The surface covered by the binder joined two helical regions of the target, each with exposed hydrophobic side chains bordered by arginines. The target was an ECF-like RNA polymerase sigma-70 protein from Rhodopirellula baltica, and the binder a three-helix minibinder of 63 residues.

Target sequence: MDSRQQQAEFVRLLSANHRRIQSFILTLLPDQDLAQDAMQNTSVVMWQKFQQFEPGTDFTAWAFRIARYEVLALMRIHGKVRMIFDESLCESIADDVERHGANVDVRMQILNECLSMLSAKDSELLTRRYEEGATIKSVAESVGRPIEGMYKAMSRIHRALFECTRRKLATSE

Starting binder: MSEEELEELEEEILEIIKSIFENSDSPEEVMDDFERAMDEASENKKEHLDKYLLNMFLYMILL

Modelled complex:
Amino acid sequence: MDSRQQQAEFVRLLSANHRRIQSFILTLLPDQDLAQDAMQNTSVVMWQKFQQFEPGTDFTAWAFRIARYEVLALMRIHGKVRMIFDESLCESIADDVERHGANVDVRMQILNECLSMLSAKDSELLTRRYEEGATIKSVAESVGRPIEGMYKAMSRIHRALFECTRRKLATSE
Amino acid sequence: MSEEELEELEEEILEIIKSIFENSDSPEEVMDDFERAMDEASENKKEHLDKYLLNMFLYMILL
């Protein structure tokens, strides 16, 4: 197997897994520069070790083991990255999405439509959850509800938003 | 909880999130698997997993 065949096979396997690896990285490191560093580091290490990759074994599992190591290293260096739901977060995500060719304007409009369809009660819970410093525990205490019920309420709200946006996106093409 | 125990917990959470993305073929499966992980997790793990819900949700919708 020559070097060109090896490069082609690596690119094919990496391309098949790229989106999942990137989504994993961005979930843990919602900072565009750090996530880009982690993805680049992961790709470099994967290429350096590709000759050691055993054909016929699970490339996805092998790739995610490398990605996990690189993400953990950056998390340890830069500390805990805190997510605050605000305009700055939305703009950062929109920039990342545009770099990957998605139609950000349509997706944001659809998300905003789905948010507007939430009940006033559910909308208030979501707003409280994503205020600076909020936790599920602090929201539950503020509204006088058991913490387990609040986990279920948040799961229900996010599921409803997910399904609404996926449905609207499929019809918008 | 000791610093060592906190680091072990964070590594467990990282492994859970890695497993979700590694084993899921669609955004729908990612959402399903995260909900299952939340349901099955101990209280300490729920608290830590919940920190990543917004990130995961937004990237599944927008990316």
């Amino acid at each position: 197997m020559d070097s060109r065949q090896q490069q082609a096979e690596f690119v094919r396997l990496l391309s098949a897994n790229h989106r999942r690896i990137q989504s994993f990285i961005l979930t843990l490191l919602p900072d565009q520069d750090l996530a880009q560093d982690a993805m680049q580091n992961t790709s470099v290490v994967m290429w350096q070790k590709f000759q050691q990759f055993e054909p016929g074994t699970d490339f996805t599992a092998w790739a995610f083991r490398i990605a996990r190591y690189e993400v953990l290293a950056l998390m340890r260096i830069h500390g805990k990255v805190r997510m605050i739901f605000d305009e700055s977060l939305c703009e950062s995500i929109a920039d990342d999405v545009e770099r990957h060719g998605a139609n950000v304007d349509v997706r944001m409009q659809i998300l905003n439509e789905c948010l507007s369809m939430l009940s006033a009660k559910d909308s208030e819970l979501l707003t409280r959850r994503y205020e600076e410093g909020a936790t599920i525990k602090s929201v539950a205490e503020s509204v006088g509800r058991p913490i387990e019920g609040m986990y279920k309420a948040m799961s229900r709200i996010h599921r409803a938003l997910f399904e609404c946006t996926r449905r609207k996106l499929a019809t918008s093409e | 909880m000791s610093e060592e125990e906190l680091e072990e917990l964070e590594e467990e959470i990282l492994e859970i999130i890695k497993s979700i993305f590694e084993n899921s073929d669609s955004p729908e499966e990612v959402m399903d698997d995260f909900e299952r992980a939340m349901d099955e997790a101990s209280e300490n793990k729920k608290e830590h997993l919940d920190k990543y819900l917004l990130n995961m949700f937004l990237y599944m919708i927008l990316l």

All structures, and all gains or losses in binding, were computed rather than measured. Each step edited the baseline, the best binder so far.

In step 1, Glu22Tyr/Lys46Ser/Tyr52Ala was predicted to show far weaker binding than the baseline. Binder Glu22 had rested on target Ala61 and Phe64, Lys46 on target Tyr151, and Tyr52 on target Thr27 and Leu28. The variant could not be placed reliably, perhaps because three separate footholds changed at once.

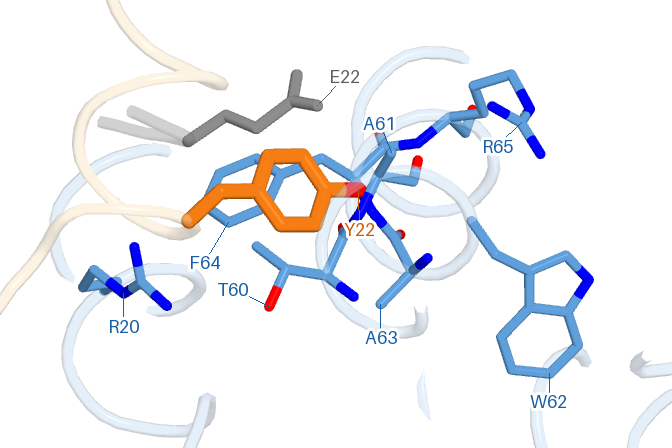
Glu22Tyr overlaid on the earlier pose near target Arg20, Ala61 and Phe64, with the old side chain gray, the new one orange and target residues blue. In every panel, a dashed line is a polar contact in that particular model; the text counts only contacts that most of the models share.

Step 2 changed the binder by Phe21Tyr/Ser24Phe/Asp32Glu, and a large impairment of predicted binding followed. Binder Tyr21 kept the ring's contacts and added a hydrogen bond to target Thr27, while position 24 still bonded only through its backbone. The longer Glu32 lost the salt bridge to target Arg159, and helix 1 shed packing, which together may have outweighed the new bond.

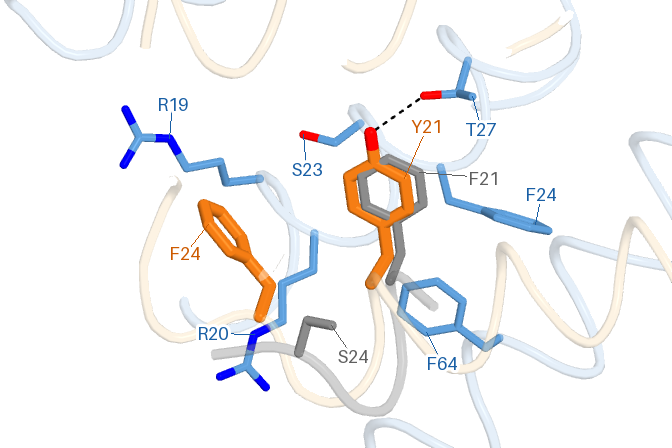
Phe21Tyr and Ser24Phe near target Arg20, Phe24, Thr27 and Phe64.

Under Glu10Asp/Glu28Phe/Lys51Leu, step 3, the modelled interface became much weaker. No dependable pose emerged. Of the three binder residues, only Glu28 had been well engaged, lying against target Phe162 and pairing with target Arg166. Phenylalanine cannot form that salt bridge, a possible cause of the loss.

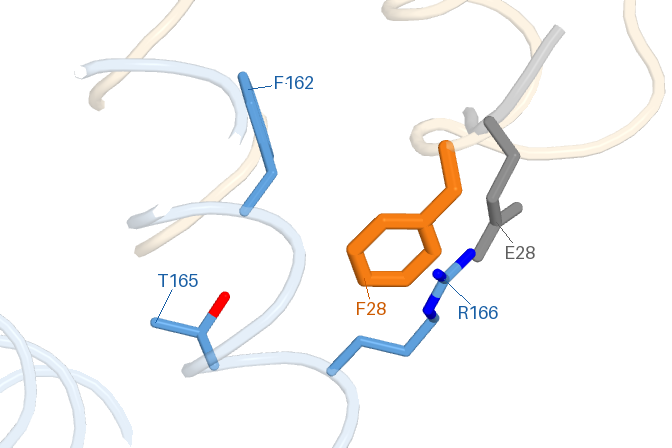
Glu28Phe beside target Phe162, Thr165 and Arg166.

Next to the baseline, step 4's Leu53Phe/Leu54Met was predicted to bind better. Binder Phe53 stayed on target His158, now offering it an aromatic face. Met54 kept target Tyr130 and exchanged target Met83, Phe85 and Leu89 for Arg129. The broader ring or the flexible methionine may have fitted more comfortably, though neither was tested alone. Both edits were carried forward.

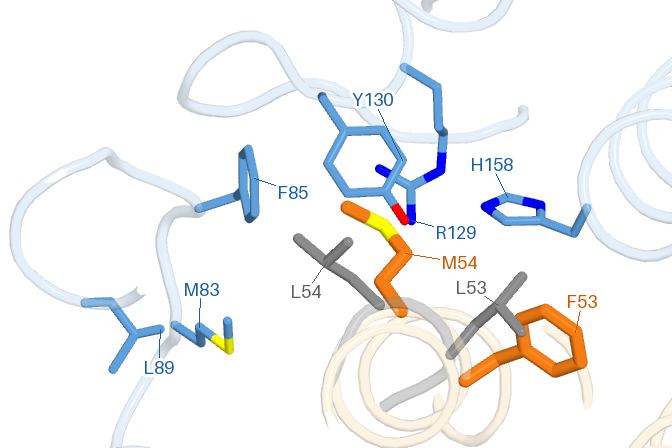
Leu53Phe/Leu54Met among target Phe85, Arg129, Tyr130 and His158.

In step 5, Glu8Lys/Phe21Ile/Phe34Tyr was expected to show far weaker binding than the new baseline. Binder Phe21 had nestled among target Ser23, Phe24, Thr27 and Phe64, whereas Ile21 met target Phe85 in a displaced pose. Neither Lys8 nor Tyr34 held a lasting contact. A branched aliphatic side chain plausibly made a poor substitute for the flat ring.

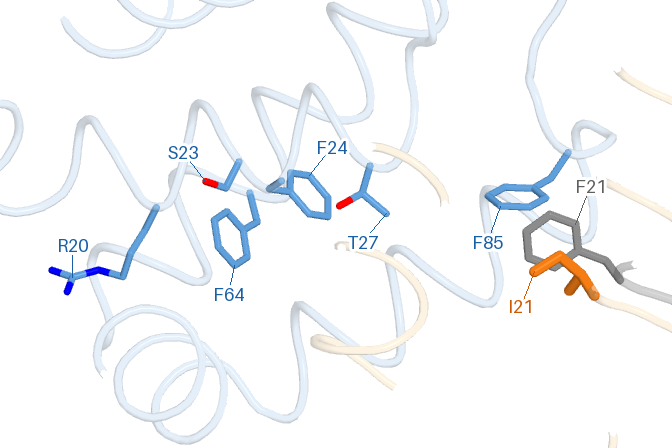
Phe21Ile with target Phe24, Thr27, Phe64 and Phe85.

Step 6 introduced Tyr59Leu/Met60Gln, and the computed result was a severe loss of binding. Binder Leu59 retained target Ile93 but lost target Leu26, and position 60 made only glancing contacts before and after. The binder moved, and its Glu11 left target Leu72 and Arg76. Reduced hydrophobic bulk on helix 3 may have unsettled the arrangement.

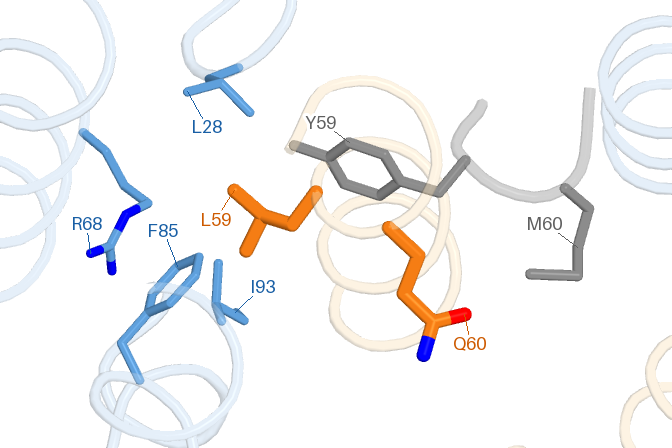
Tyr59Leu/Met60Gln, with the old binder overlaid on the new pose, and target Leu28, Phe85 and Ile93.

With Phe21Ile/Ile61Val in step 7, the predicted interface weakened greatly. Binder Ile21 landed on target Phe85 and Leu89 as the pose changed. The shorter Val61 kept target Leu111 but no longer reached target Phe162 or Thr165, so lost packing at either site could have contributed.

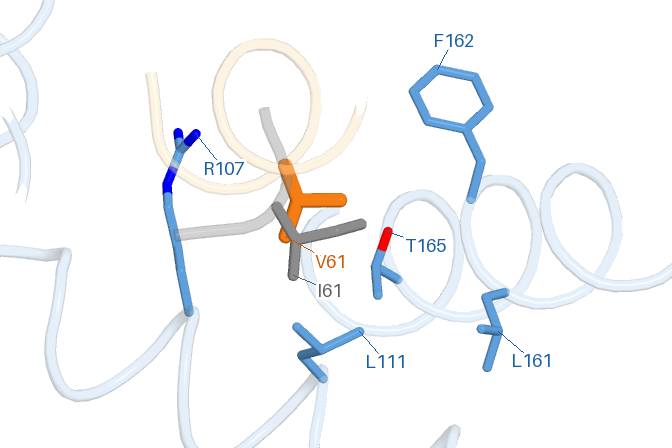
Ile61Val near target Arg107, Leu111, Phe162 and Thr165.

Compared with the baseline, step 8's Ser24His/Glu35Arg/Tyr59Arg bound far worse in the model. Binder His24 lost the backbone hydrogen bond to target Arg20, Arg35 gave up the salt bridge to target Arg159, and Arg59 traded hydrophobic packing for a hydrogen bond to target Ser92. The binder was repositioned, and the added positive charge probably suited this arginine-rich surface poorly.

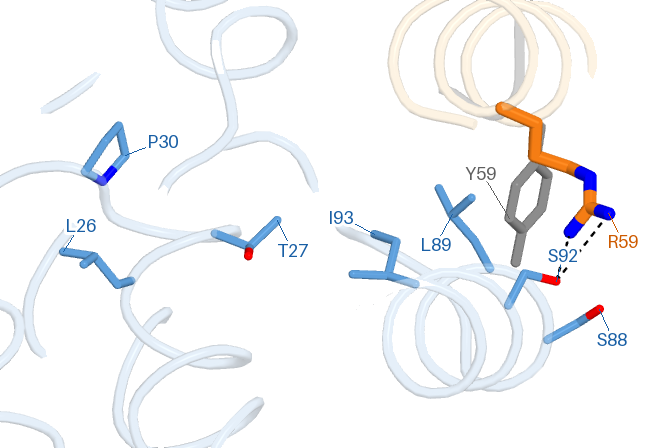
Tyr59Arg with target Leu26, Ser92 and Ile93.

In step 9, Met56Asp/Leu62Ile was predicted to show much weaker binding. Binder Met56 had only grazed target Thr27, but Asp56 paired with target Arg76 in an altered pose, while binder Glu11 lost that same partner. Ile62 kept target Met108 and swapped target Ile93 and Arg107 for Val104. The new salt bridge apparently came at the expense of helix 1's seating.

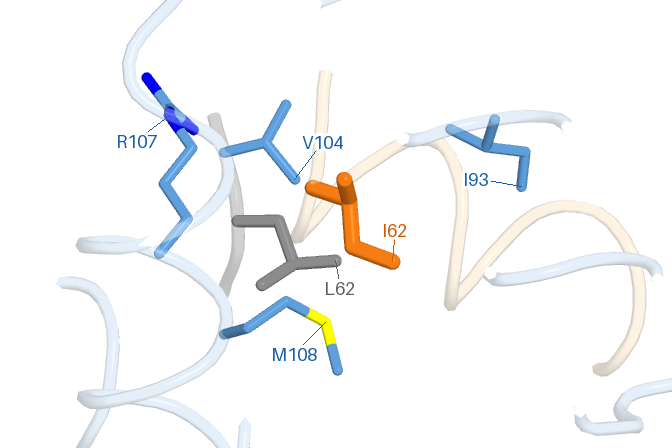
Leu62Ile among target Ile93, Val104, Arg107 and Met108.

Step 10 changed the binder by Tyr52Phe/Phe57Leu/Leu62Ala, and enhanced binding was predicted. Without its hydroxyl, binder residue 52 lay against the nonpolar target Leu28 and Met83. Leu57 left target His158 and picked up target Leu111 and Thr165, while binder Phe34 reached that histidine. Ala62 surrendered most of its predecessor's packing. Smaller side chains may have let the helices settle better, and binder Glu47 also gained a salt bridge to target Arg129. All three edits entered the baseline.

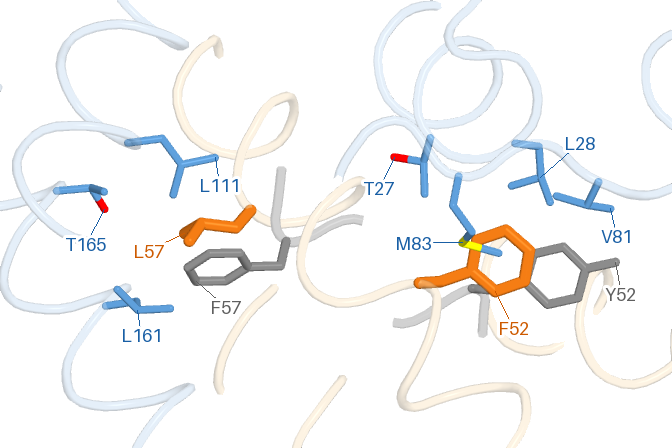
Tyr52Phe and Phe57Leu with target Leu28, Met83, Leu111 and Leu161.

Under Phe21Ile/Asp32Glu/Glu47Gln, step 11, the computed interface became weaker. Binder Ile21 and Glu32 both lost steady contact with the target. Neutral Gln47 forfeited the salt bridge to target Arg129 but still hydrogen-bonded to it through the backbone. Each edit removed something, so the cost could not be assigned to one.

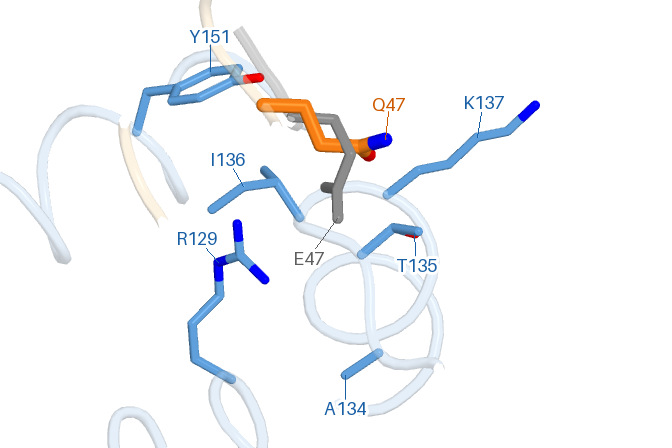
Glu47Gln near target Arg129, Thr135, Ile136 and Tyr151.

Against the baseline, step 12's Asn55Pro/Leu58Val was expected to bind far worse. Binder Asn55 had hydrogen-bonded to the backbone of target Thr27. Proline cannot donate that bond and tends to distort helices, either of which might explain the changed pose. Pro55 moved to target Phe85, and Val58 lay on target Thr27 and Met108, losing target Arg107.

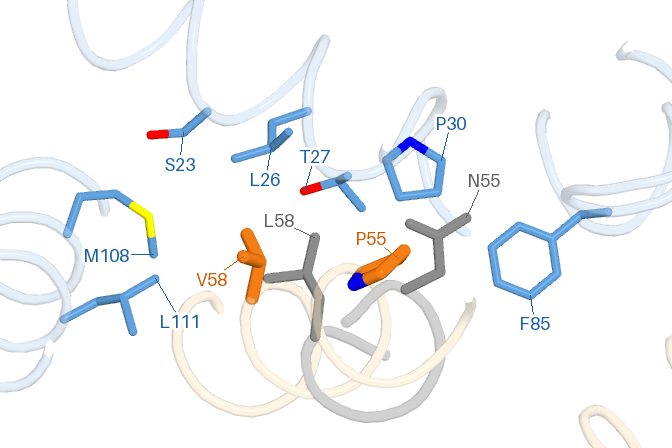
Asn55Pro/Leu58Val with target Thr27, Phe85 and Met108.

In step 13, Ser24Ala/Glu47Gln/Leu58Met was predicted to bind about on par with the baseline. Binder position 24 remained marginal, and Met58 kept target Met108 while trading target Arg107 for Leu111. Gln47 preserved the hydrogen bond to the backbone of target Ile136, suggesting that its charge was dispensable in this setting. The edits were not kept.

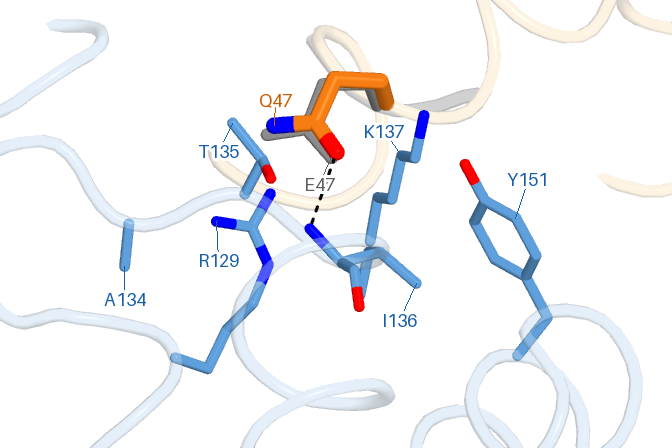
Glu47Gln beside target Arg129, Thr135, Ile136 and Tyr151.

Step 14 brought in Glu22Asp/Glu35Lys/Leu57His, and modelled binding fell steeply. No trustworthy placement was found, leaving only the old contacts as clues. Binder Lys35 reversed a charge that had paired with target Arg159, and His57 put a polar ring where leucine had met target Leu111, Leu161 and Phe162. Both were plausible liabilities.

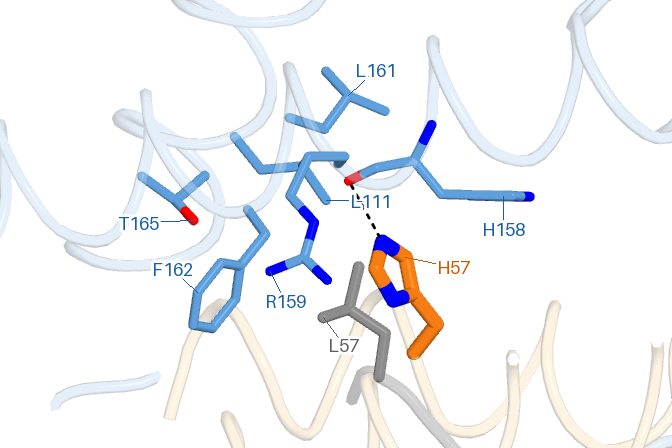
Leu57His among target Leu111, Leu161, Phe162 and Thr165.

With Leu14Met/Asn55Ile in step 15, the predicted interface grew far weaker. Binder Leu14 had fitted among target Phe24, Leu28, Arg68 and Leu72, whereas Met14 merely brushed target Leu28. Ile55 gained hydrophobic contacts but lost the bond to the backbone of target Thr27. Hydrophobicity alone seemed not to replace shape and hydrogen bonding.

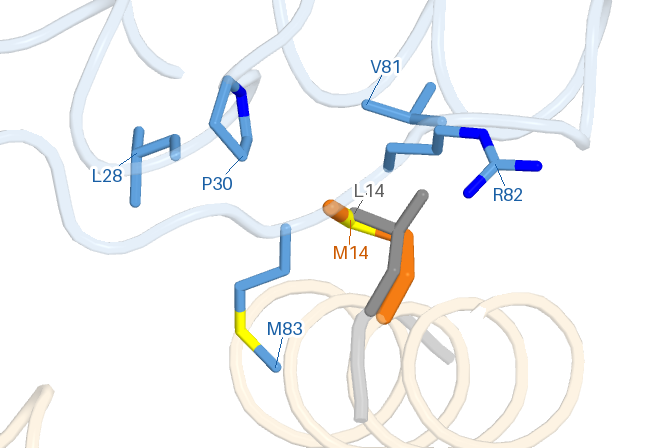
Leu14Met, with the old binder overlaid on the new pose, near target Leu28, Pro30 and Met83.

Relative to the baseline, step 16's Glu11Arg/Ile17Leu/Tyr59Phe was computed to bind much worse. Binder Glu11 had paired with target Arg76, but Arg11 sat near target Arg68, where repulsion was likely. Leu17 lost most of the packing on target Phe24 and Leu28. Phe59 moved from target Ser23, Leu26 and Arg107 to target Thr27 and Ile93.

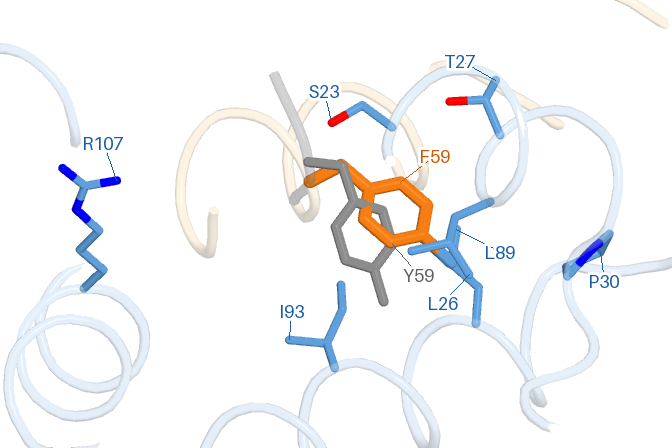
Tyr59Phe with target Ser23, Leu26, Thr27, Ile93 and Arg107.

In step 17, Phe21Ile/Asn55Gly was expected to show far weaker binding. Helix 1 relocated, carrying binder Ile21 to target Leu89 and Ile93, and Gly55 had no side chain to bond with target Thr27. Both original residues had touched that threonine, so the pair may have released one shared anchor.

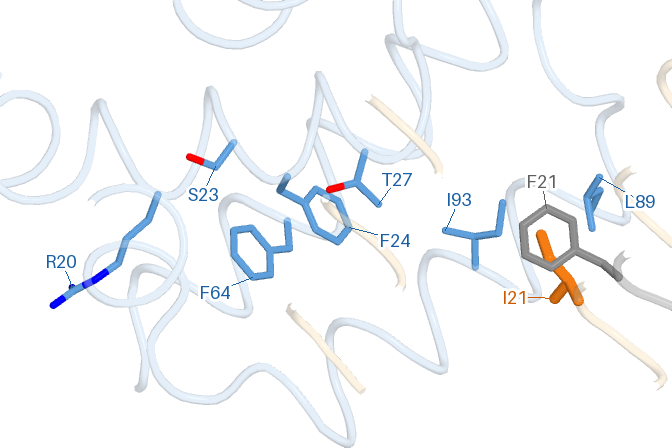
Phe21Ile with target Phe24, Phe64, Leu89 and Ile93.

Step 18 changed the binder by Glu15Asp/Met38Asp/Met56Ile, and predicted binding was impaired. Binder Asp15 maintained the salt bridge to target Arg68. However, the short, charged Asp38 lost target Tyr151, and Ile56 only skimmed target Thr27, making lost packing the likelier explanation.

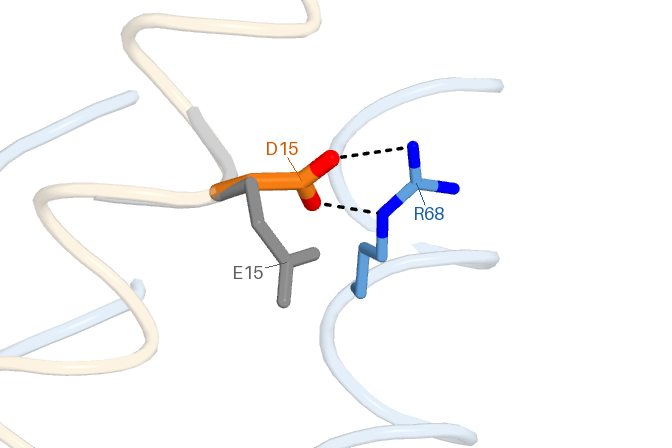
Glu15Asp beside target Arg68.

The best design was the baseline set in step 10. It carried Tyr52Phe/Leu53Phe/Leu54Met/Phe57Leu/Leu62Ala, had a confidently modelled interface, and was predicted to bind far better than the start.

Final binder: MSEEELEELEEEILEIIKSIFENSDSPEEVMDDFERAMDEASENKKEHLDKFFMNMLLYMIAL

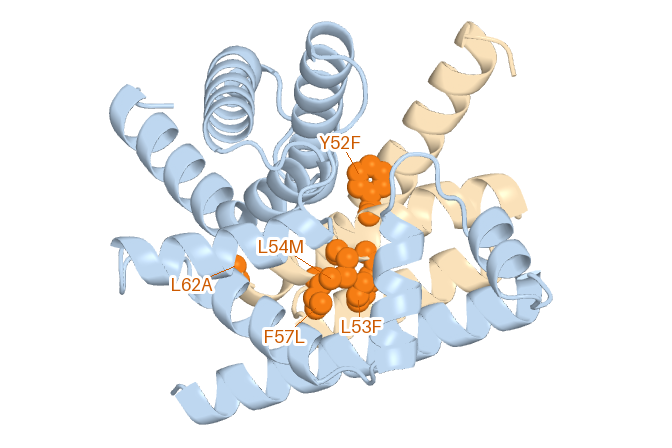
The whole final complex, with the target pale blue, the binder pale orange and side chains that differ from the start as orange spheres.

Because edits always came in groups, the preferences of single positions remained inferences. On binder helix 1, the predictions favored aliphatic Leu14 and Ile17 and aromatic Phe21 against the patch formed by target Phe24, Leu28 and Phe64. They favored acids at binder positions 11, 15, 28, 32 and 35, facing target Arg76, Arg68, Arg166 and Arg159, and nonpolar Met38 on target Tyr151. On helix 3, they favored phenylalanines at 52 and 53, Met54 and Leu57 against target Leu111 and Leu161, an Asn55 amide bonded to the target backbone, and Tyr59 and Ile61 retained. Alanine was accommodated at binder position 62, as were glutamine at 47 and methionine at 58. The predictions disfavored combinations that replaced binder Phe21, Asn55 or Tyr59, turned interface acids into bases, or put polar or charged side chains at hydrophobic contacts. Above all, they favored keeping helix 1 seated, since new contacts elsewhere did not make up for loosening it.